# Recognizing the strand surface of a DUF3024 protein

A surface built largely from β-strands sets a binder a mixed chemical problem. Its nonpolar side chains offer something to bury, but they lie among charged and polar groups that must either find partners or keep their water. The target here, a DUF3024 family protein from Algoriphagus, presents such a surface, bordered by loops. The binder is a 72-residue miniprotein that meets it with strands and loops of its own.

Target sequence: MAFSKEHLRDIESSLTIWLALRRPDEEIRNKLDLGYTIKGQDIFLEEVRPIWNKPSESMRNPFAKIKYEKSTDLWKIYWMRGNLKWAAYEPKAEVVKLELALEEIVNDPIIVFLGRCIKPVLFLSGSLL

Starting binder: QPPLFKILDAEQVQNDDGQPLFRVSAQDENGEIYYGYSTDELPPGDQNKFVRLAAEDDPDDSYLMKFRVIEQ

Co-folded model of the target and the binder:
């Protein structure tokens, strides 16, 4: 099952705004950037890095999954454990709006999203997402 | 015949059950990049060499692909 056309437009708008606010400074983006991928009713937030000796190509590492549950009209938040399995984000497993999930992931109070995946590079640059 | 991939990145990660687990990024002959994992130790990565890997979608994960080394 996939998002409706109207719902997808709203989701893409929210993600575009999120990226504009959270992407690292342009001078760092050739080392580390952020992105997203939508598959079905899942939104994956990604660390994006250039491929060695092919700077026009990127490697993507997902660090968060946000799943829309149509039956409840809620958004479920998941984080990627070190063993590459998705786990429910227990501090706030469900929210009523996508923007609330994005805000929680940026705040990262238990350091399982950005702080775990891209924190060392961002700390060195002085940019914080 | 199993598909050919360049191994762009392969990093051993923590596994709760004590078995080897590797995060893998691989590029097929068409230039498409796949992100996934393997429970097999992969050949040393060389971004100029193709190796044959079995690759299958993970039914429990809509994002990651499972890679396996093929015995020769």
């Amino acid at each position: 099952m996939a998002f409706s056309k109207e719902h997808l437009r709203d989701i893409e708008s929210s993600l575009t705004i999120w990226l504009a606010l959270r992407r690292p400074d342009e001078e760092i983006r050739n080392k580390l950037d952020l992105g997203y991928t939508i598959k079905g009713q899942d939104i994956f937030l990604e660390e994006v890095r250039p491929i060695w000796n092919k700077p026009s190509e990127s490697m993507r590492n997902p660090f968060a999954k946000i799943k829309y549950e149509k039956s409840t009209d809620l958004w479920k938040i998941y984080w990627m454990r070190g063993n590459l399995k998705w786990a429910a984000y227990e501090p706030k497993a469900e929210v009523v709006k996508l923007e609330l999930a994005l805000e929680e992931i940026v705040n990262d109070p238990i350091i399982v999203f950005l702080g775990r995946c891209i924190k060392p590079v961002l700390f060195l640059s002085g940019s914080l997402l | 015949q199993p598909p050919l991939f360049k191994i762009l990145d392969a990093e051993q990660v923590q596994n709760d059950d004590g078995q080897p687990l590797f995060r893998v990024s691989a590029q097929d002959e068409n230039g498409e990049i796949y992100y996934g994992y393997s429970t097999d130790e992969l050949p040393p990565g060389d971004q100029n060499k193709f190796v044959r890997l079995a690759a299958e979608d993970d039914p429990d994960d809509s994002y990651l692909m499972k890679f396996r080394v093929i015995e020769q």

Every structure and binding outcome described here is computed rather than measured. Each trial mutates the working design, the best binder so far, and is judged against it. Mutated positions always belong to the binder.

## Trial 1: L21→F and Q47→A

L21, in the second strand, rests against the target's N83. Q47, in a loop, only grazes the target's I51, W52 and N53. Under these mutations, predicted affinity holds about steady, and neither is kept.

F21 reaches the target's L84 as well as N83, while A47 brushes its K54. The binder's Y35 also gains L84, but its S62 loses a hydrogen bond to the target's D42. Gains and losses may simply cancel.

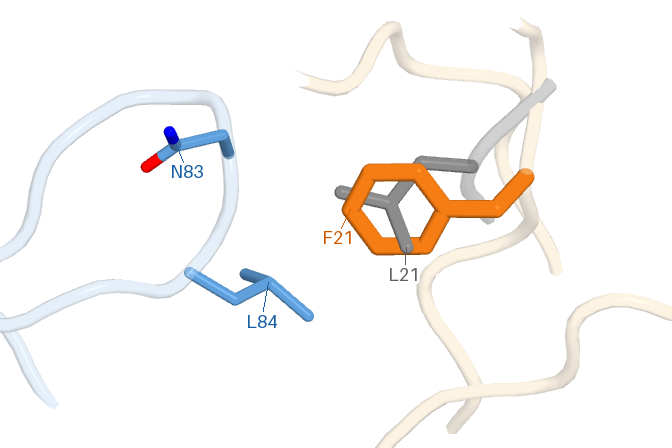
L21→F beside the target's N83 and L84, with the old side chain gray, the new one orange and target residues blue. The close-ups each come from a single predicted structure, whose polar contacts are dashed; the discussion ignores those that don't recur across predictions.

## Trial 2: Q27→R

Q27, in the second strand, hydrogen-bonds to the target's K54 and E57. The model's verdict on Q27→R is that binding goes down, so glutamine stays.

The variant has no reliable pose from which to read contacts. An amide can both donate and accept hydrogen bonds, whereas arginine's side chain is a longer, charged donor, which may suit this spot less well.

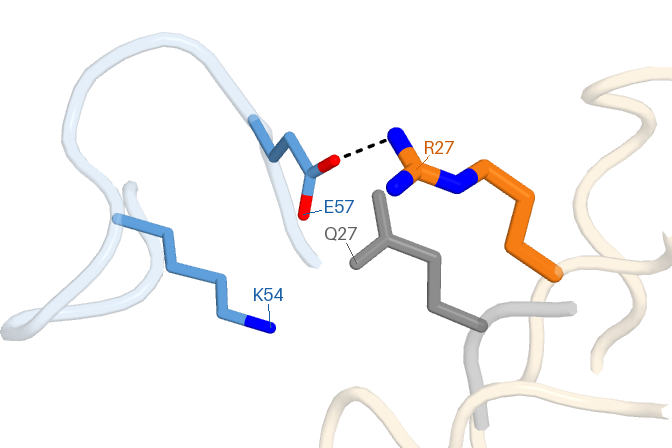
Q27→R near the target's K54 and E57.

## Trial 3: Y35→R

Y35, in the third strand, lies against the target's M59 and R60 and hydrogen-bonds to the backbone of its S58. By the model's reckoning, the Y35→R variant is a weaker binder than the working design, and it is dropped.

Its placement on the target is uncertain. A flexible, charged chain is probably a poor substitute for the broad packing face of a ring.

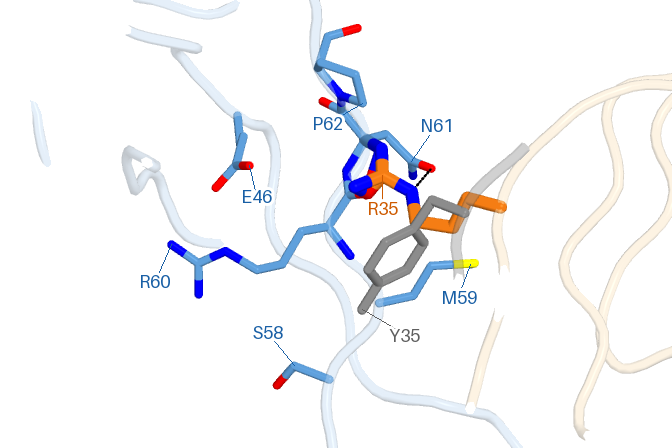
Y35→R with the target's E46 and the stretch from S58 to P62.

## Trial 4: I33→V

I33, in the third strand, touches the target's I51. Under I33→V, computed affinity goes up, and the variant becomes the working design.

V33 leans on the target's M59 instead, and the binder's S62 loses its hydrogen bond to the target's D42. Valine keeps the β-branching that suits a strand while shedding one carbon. The smaller group may let the surfaces settle differently, though the contacts alone do not explain the gain.

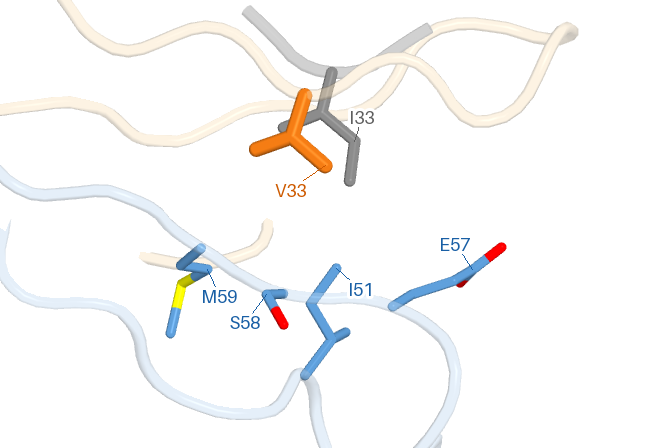
I33→V among the target's I51, E57, S58 and M59.

## Trial 5: L21→V

L21 sits against the target's loop residue N83. With L21→V, predicted binding falls sharply, and leucine is retained.

The model cannot place this variant with confidence. Since the variant carrying phenylalanine here holds its own, reach may be what matters: valine could be too short to meet the target's loop.

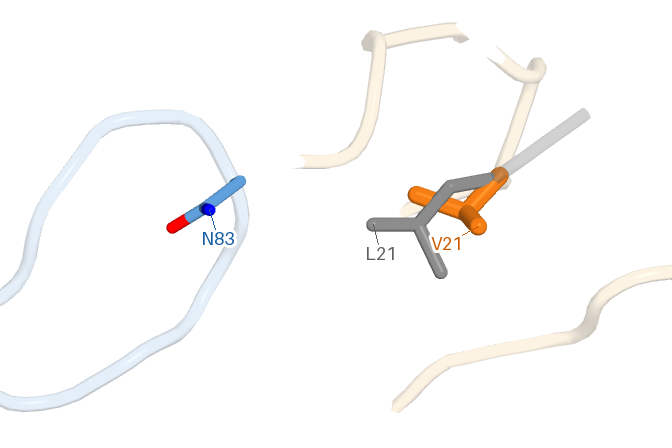
L21→V, laid onto the working design's pose, near the target's N83.

## Trial 6: D16→E and V33→I

D16, in a loop, hydrogen-bonds to the target's N83, and V33 contacts its M59. By the model's reckoning, this variant is a much weaker binder than the working design, which stands.

No dependable pose emerges. Restoring isoleucine undoes the gain of trial 4 and probably contributes, but the share due to the longer acid at position 16 cannot be separated here.

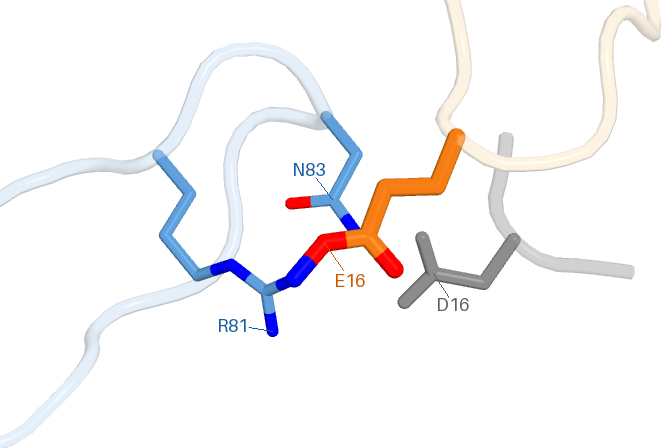
D16→E beside the target's R81 and N83.

## Trial 7: D9→E and S25→N

D9, in the first strand, barely reaches the target's M59, while S25, in the second, lies against it. Under these mutations, modelled affinity rises greatly, and both enter the working design.

E9 forms a salt bridge with the target's R49 and packs on M59. N25 keeps its M59 contact and adds a hydrogen bond to the target's N61. The binder's L21 and Q47 lose packing on the target's N83 and W52, respectively. Each longer side chain appears to reach a polar partner that its predecessor misses, but neither can be credited alone.

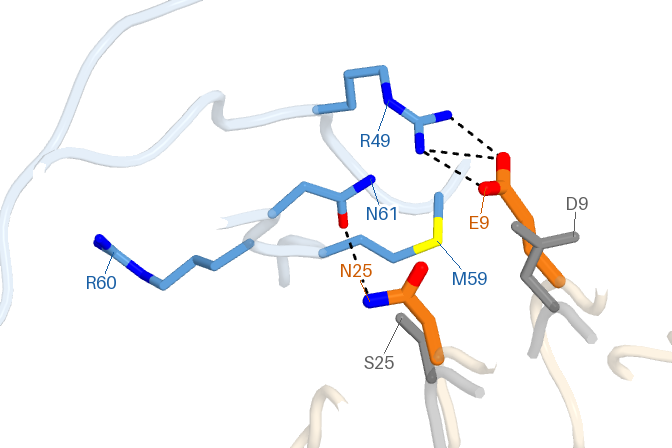
D9→E and S25→N with the target's R49, M59, R60 and N61.

## Trial 8: Q27→R and Y37→F

Q27 hydrogen-bonds to the target's E57, and Y37, in the third strand, skims its L84. For this pair the prediction is that binding goes down, and neither mutation is kept.

R27 lies along E57 and forms a salt bridge with it, while F37 still only skims L84. The binder's L21 gains L84 and its N25 bonds to the backbone of the target's R60, but V33 leaves the target's M59. Trial 2 makes arginine the likelier cause. An exposed salt bridge may not repay the cost of stripping water from its charges.

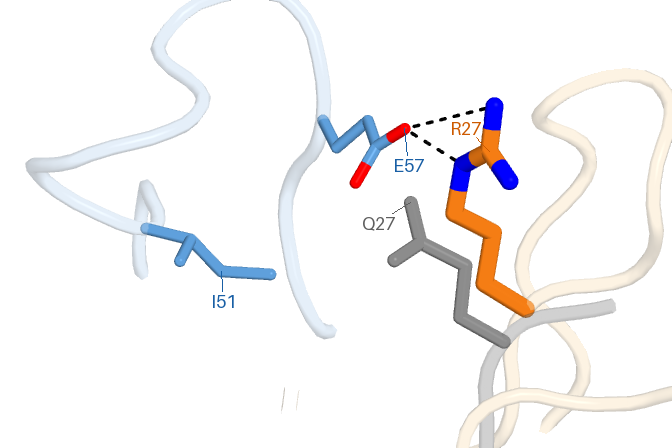
Q27→R near the target's I51 and E57.

## Trial 9: D16→L and G31→A

D16 now has a salt bridge to the target's R81 and a hydrogen bond to its N83. G31, in the third strand, makes glancing contact with the target's E57. By the model's reckoning, the variant binds more weakly than the working design, and it is set aside.

L16 merely brushes N83, and A31 has no lasting contact. The binder's Q14 and L21 pick up contacts with N83, while Y35 loses the target's L84. Removing the acid plausibly costs something, although replacing glycine could also strain the backbone.

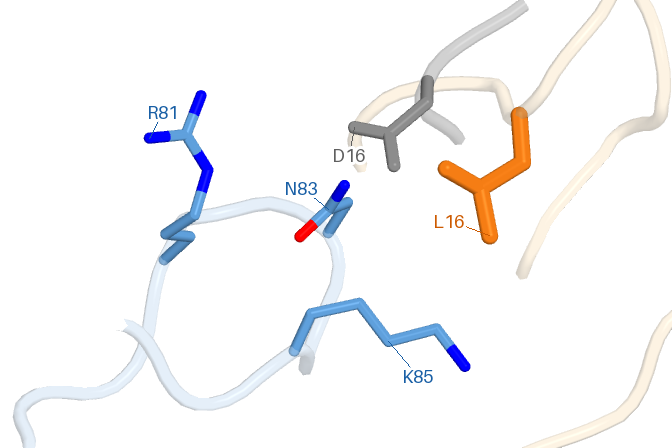
D16→L with the target's R81, N83 and K85.

## Trial 10: V13→A and S62→Y

V13, in the first strand, grazes the target's G82. S62, in a loop, makes a backbone hydrogen bond with the target's K39. Under these mutations, predicted affinity drops steeply, and both are discarded.

A13 still grazes G82. Y62 packs on K39 and hydrogen-bonds to its backbone and to the target's D42. The binder's D16 gains a salt bridge to the target's K85, and L21 regains N83. These added contacts do not explain the loss. Alanine's weaker preference for strands is one possible cause.

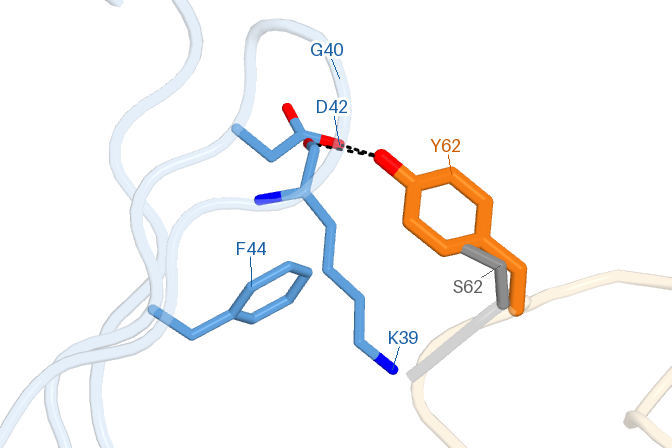
S62→Y among the target's K39, G40, D42 and F44.

## Trial 11: V13→L and E32→K

V13 has only its light touch on the target's G82, and E32, in the third strand, has no steady partner on the target. Here the calculation says that binding goes up, and both mutations join the working design.

L13 packs on the target's L84, and the binder's L21 now meets both N83 and L84. The binder's R23 comes near the like-charged R49 of the target. Better burial of L84 is an attractive explanation. K32 makes no steady contact, but its reversed charge could act at a distance, so the credit remains unassigned.

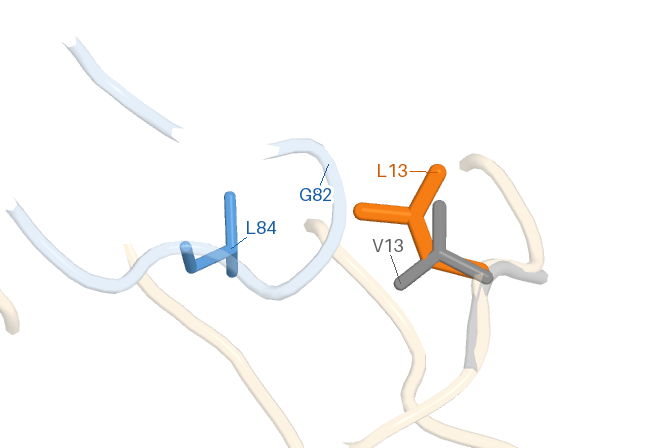
V13→L beside the target's G82 and L84.

## Trial 12: Y35→Q and L64→F

Y35 now nestles among the target's N61, P62, M80 and L84. L64, in a loop, just touches L84. By the model's reckoning, this variant is a far weaker binder than the working design, which is unchanged.

The complex has no trustworthy pose. Glutamine probably cannot cover this largely nonpolar patch as a ring does, though added bulk at position 64 may also contribute.

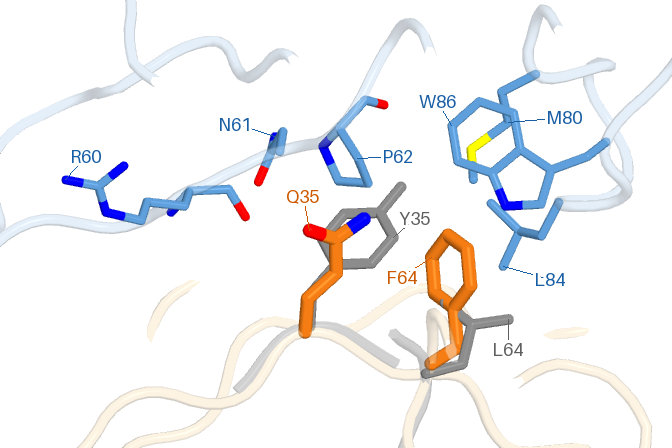
Y35→Q and L64→F, laid onto the working design's pose, with the target's R60, N61, P62, M80, L84 and W86.

## Trial 13: Y35→R

Arginine is tried at position 35 again, this time with the tyrosine seated on the target's N61, P62, M80 and L84. Under Y35→R, computed affinity falls a long way, and tyrosine stays.

R35 lies against the target's R60 and abandons the ring's partners. The binder's Y63 gains the target's T37, but its Y37 loses L84. This single mutation suggests that the patch needs a broad, uncharged side chain.

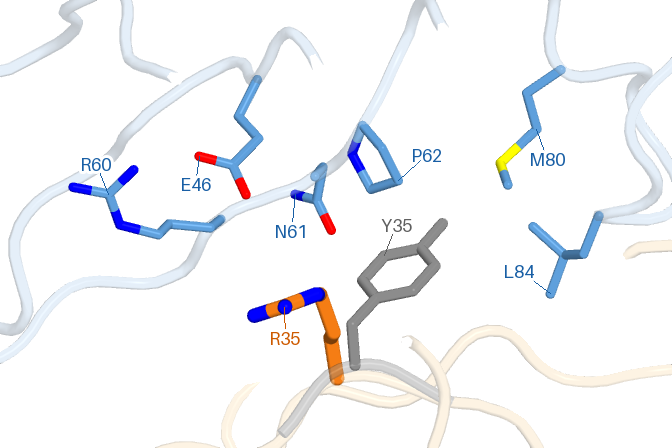
Y35→R with the target's E46, R60, N61, P62, M80 and L84.

## Trial 14: Y35→N

The same tyrosine, packed between the target's P62 and M80 and touching N61 and L84, is exchanged for a short amide. For Y35→N, predicted binding goes down heavily, and the mutation is not kept.

N35 hydrogen-bonds to the target's N61 and the backbone of its R60. The binder's E9 and L64 gain packing on the target's M59 and M80, respectively. Its Q47 leaves the target's W52, and R23 moves away from R49. Evidently, new hydrogen bonds do not make up for the ring's buried surface.

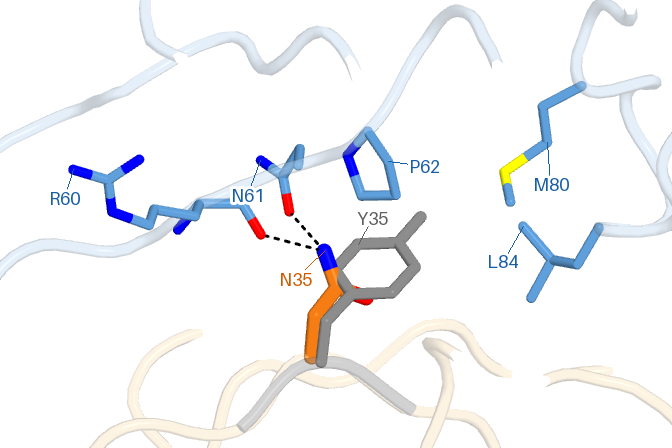
Y35→N with the target's R60, N61, P62, M80 and L84.

## Trial 15: D16→E

D16 pairs with the target's R81 and hydrogen-bonds to its N83. By the model's reckoning, the D16→E variant is about as good a binder as the working design, which keeps its aspartate.

E16 only brushes the target's N83 and K85. The precise salt bridge thus seems dispensable, though a negative charge near this basic stretch may still help. The result also points toward V33→I in trial 6, with the caveat that the surrounding design differs.

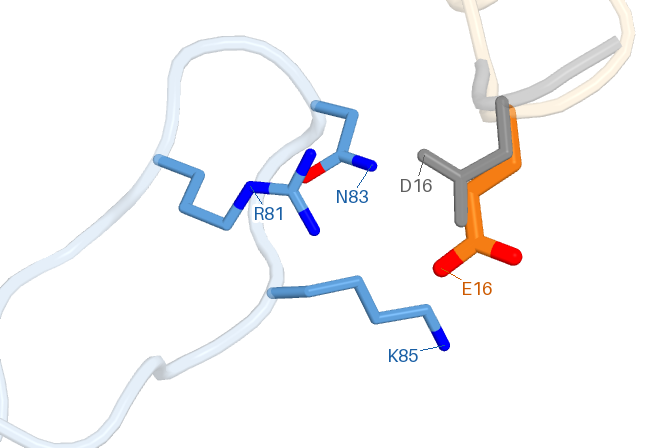
D16→E near the target's R81, N83 and K85.

## Trial 16: S62→Y

S62 now makes only light contact with the target's K39, D42 and F44. Under S62→Y, modelled affinity holds roughly steady, and serine remains.

Y62 packs on K39 and F44 and hydrogen-bonds to D42 and the K39 backbone, but the neighboring Y63 loses its packing on the target's E46. The gain may be offset by that loss. Tolerance of tyrosine here casts suspicion on V13→A in trial 10, although the backgrounds again differ.

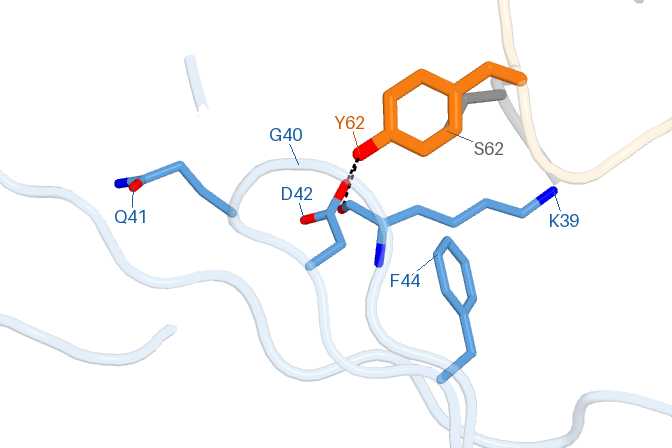
S62→Y among the target's K39, G40, Q41, D42 and F44.

## Trial 17: Q14→L

Q14, in the first strand, grazes the target's G82 and N83. With Q14→L, predicted binding stays about where it is, and the mutation is not adopted.

L14 grazes the same residues. A nonpolar side chain presumably earns little where there is almost nothing for it to bury.

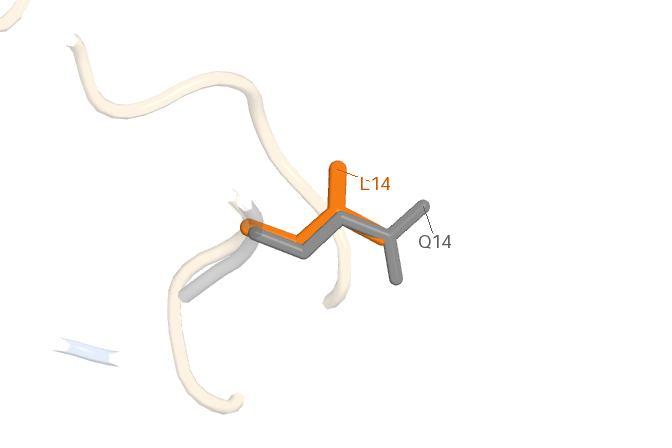
Q14→L, with no target residue close enough to be drawn.

## Trial 18: E9→L and Y37→W

E9 holds its salt bridge to the target's R49, and Y37 rests on the target's L84. By the model's reckoning, this variant binds far more weakly than the working design, and both mutations are dropped.

The model finds no convincing pose. Leucine cannot pair with R49, and tryptophan may crowd the residues around L84. Either or both could be responsible.

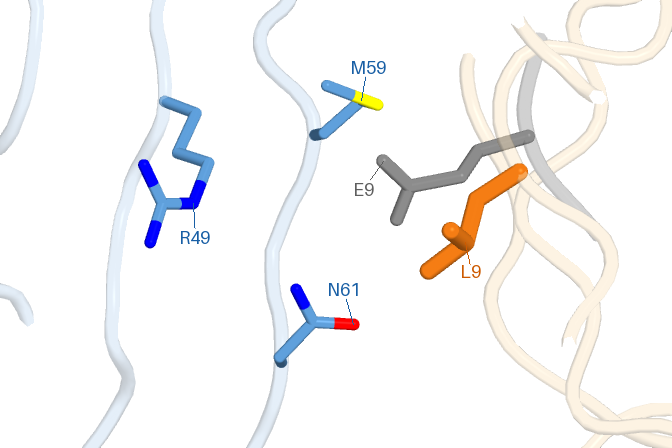
E9→L with the target's R49, M59 and N61.

## The resulting design

The best design is the one from trial 11, carrying D9→E, V13→L, S25→N, E32→K and I33→V. It is predicted to bind far better than the starting binder, and its interface is modelled with confidence.

Final binder: QPPLFKILEAEQLQNDDGQPLFRVNAQDENGKVYYGYSTDELPPGDQNKFVRLAAEDDPDDSYLMKFRVIEQ

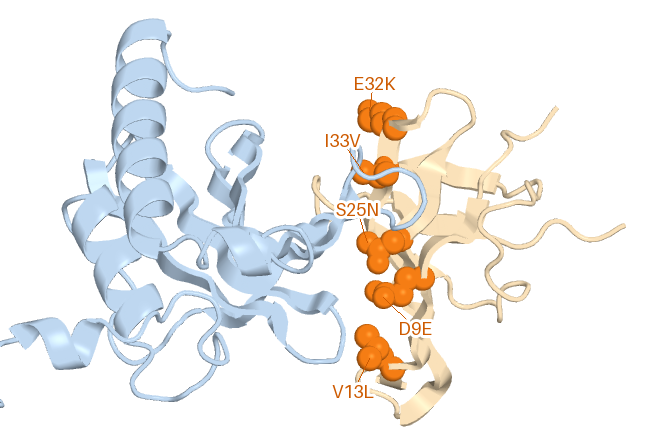
The final complex, with the target pale blue, the binder pale orange and the side chains that differ from the start as orange spheres.

## What this target asks of a binder

The predictions most clearly favor tyrosine at binder position 35, covering the target's N61, P62, M80 and L84. They also favor nonpolar side chains long enough to reach L84, such as the leucines at 13 and 21. Valine is preferred to isoleucine at 33, although it makes no firm contact in the final complex.

Around this center, the favored design places polar groups within reach of their partners: E9 at the target's R49, N25 at N61, Q27 at E57, and an acid at 16 near R81 and N83. The evidence for positions 9, 13 and 25 comes only from paired mutations. The binder's L8 on the target's I51 and M59, D61 at W86, and Y63 on K39, F44, E46 and P62 extend the interface but are untested.

The predictions argue against trading Y35 for a charged or amide side chain, placing arginine at 27 and shortening L21 to valine. Less certainly, they disfavor shrinking residue 13 or making 9 or 16 nonpolar. Leucine at 14 and tyrosine at 62 bring no predicted gain, so added contacts or hydrophobicity alone are a poor guide on this surface.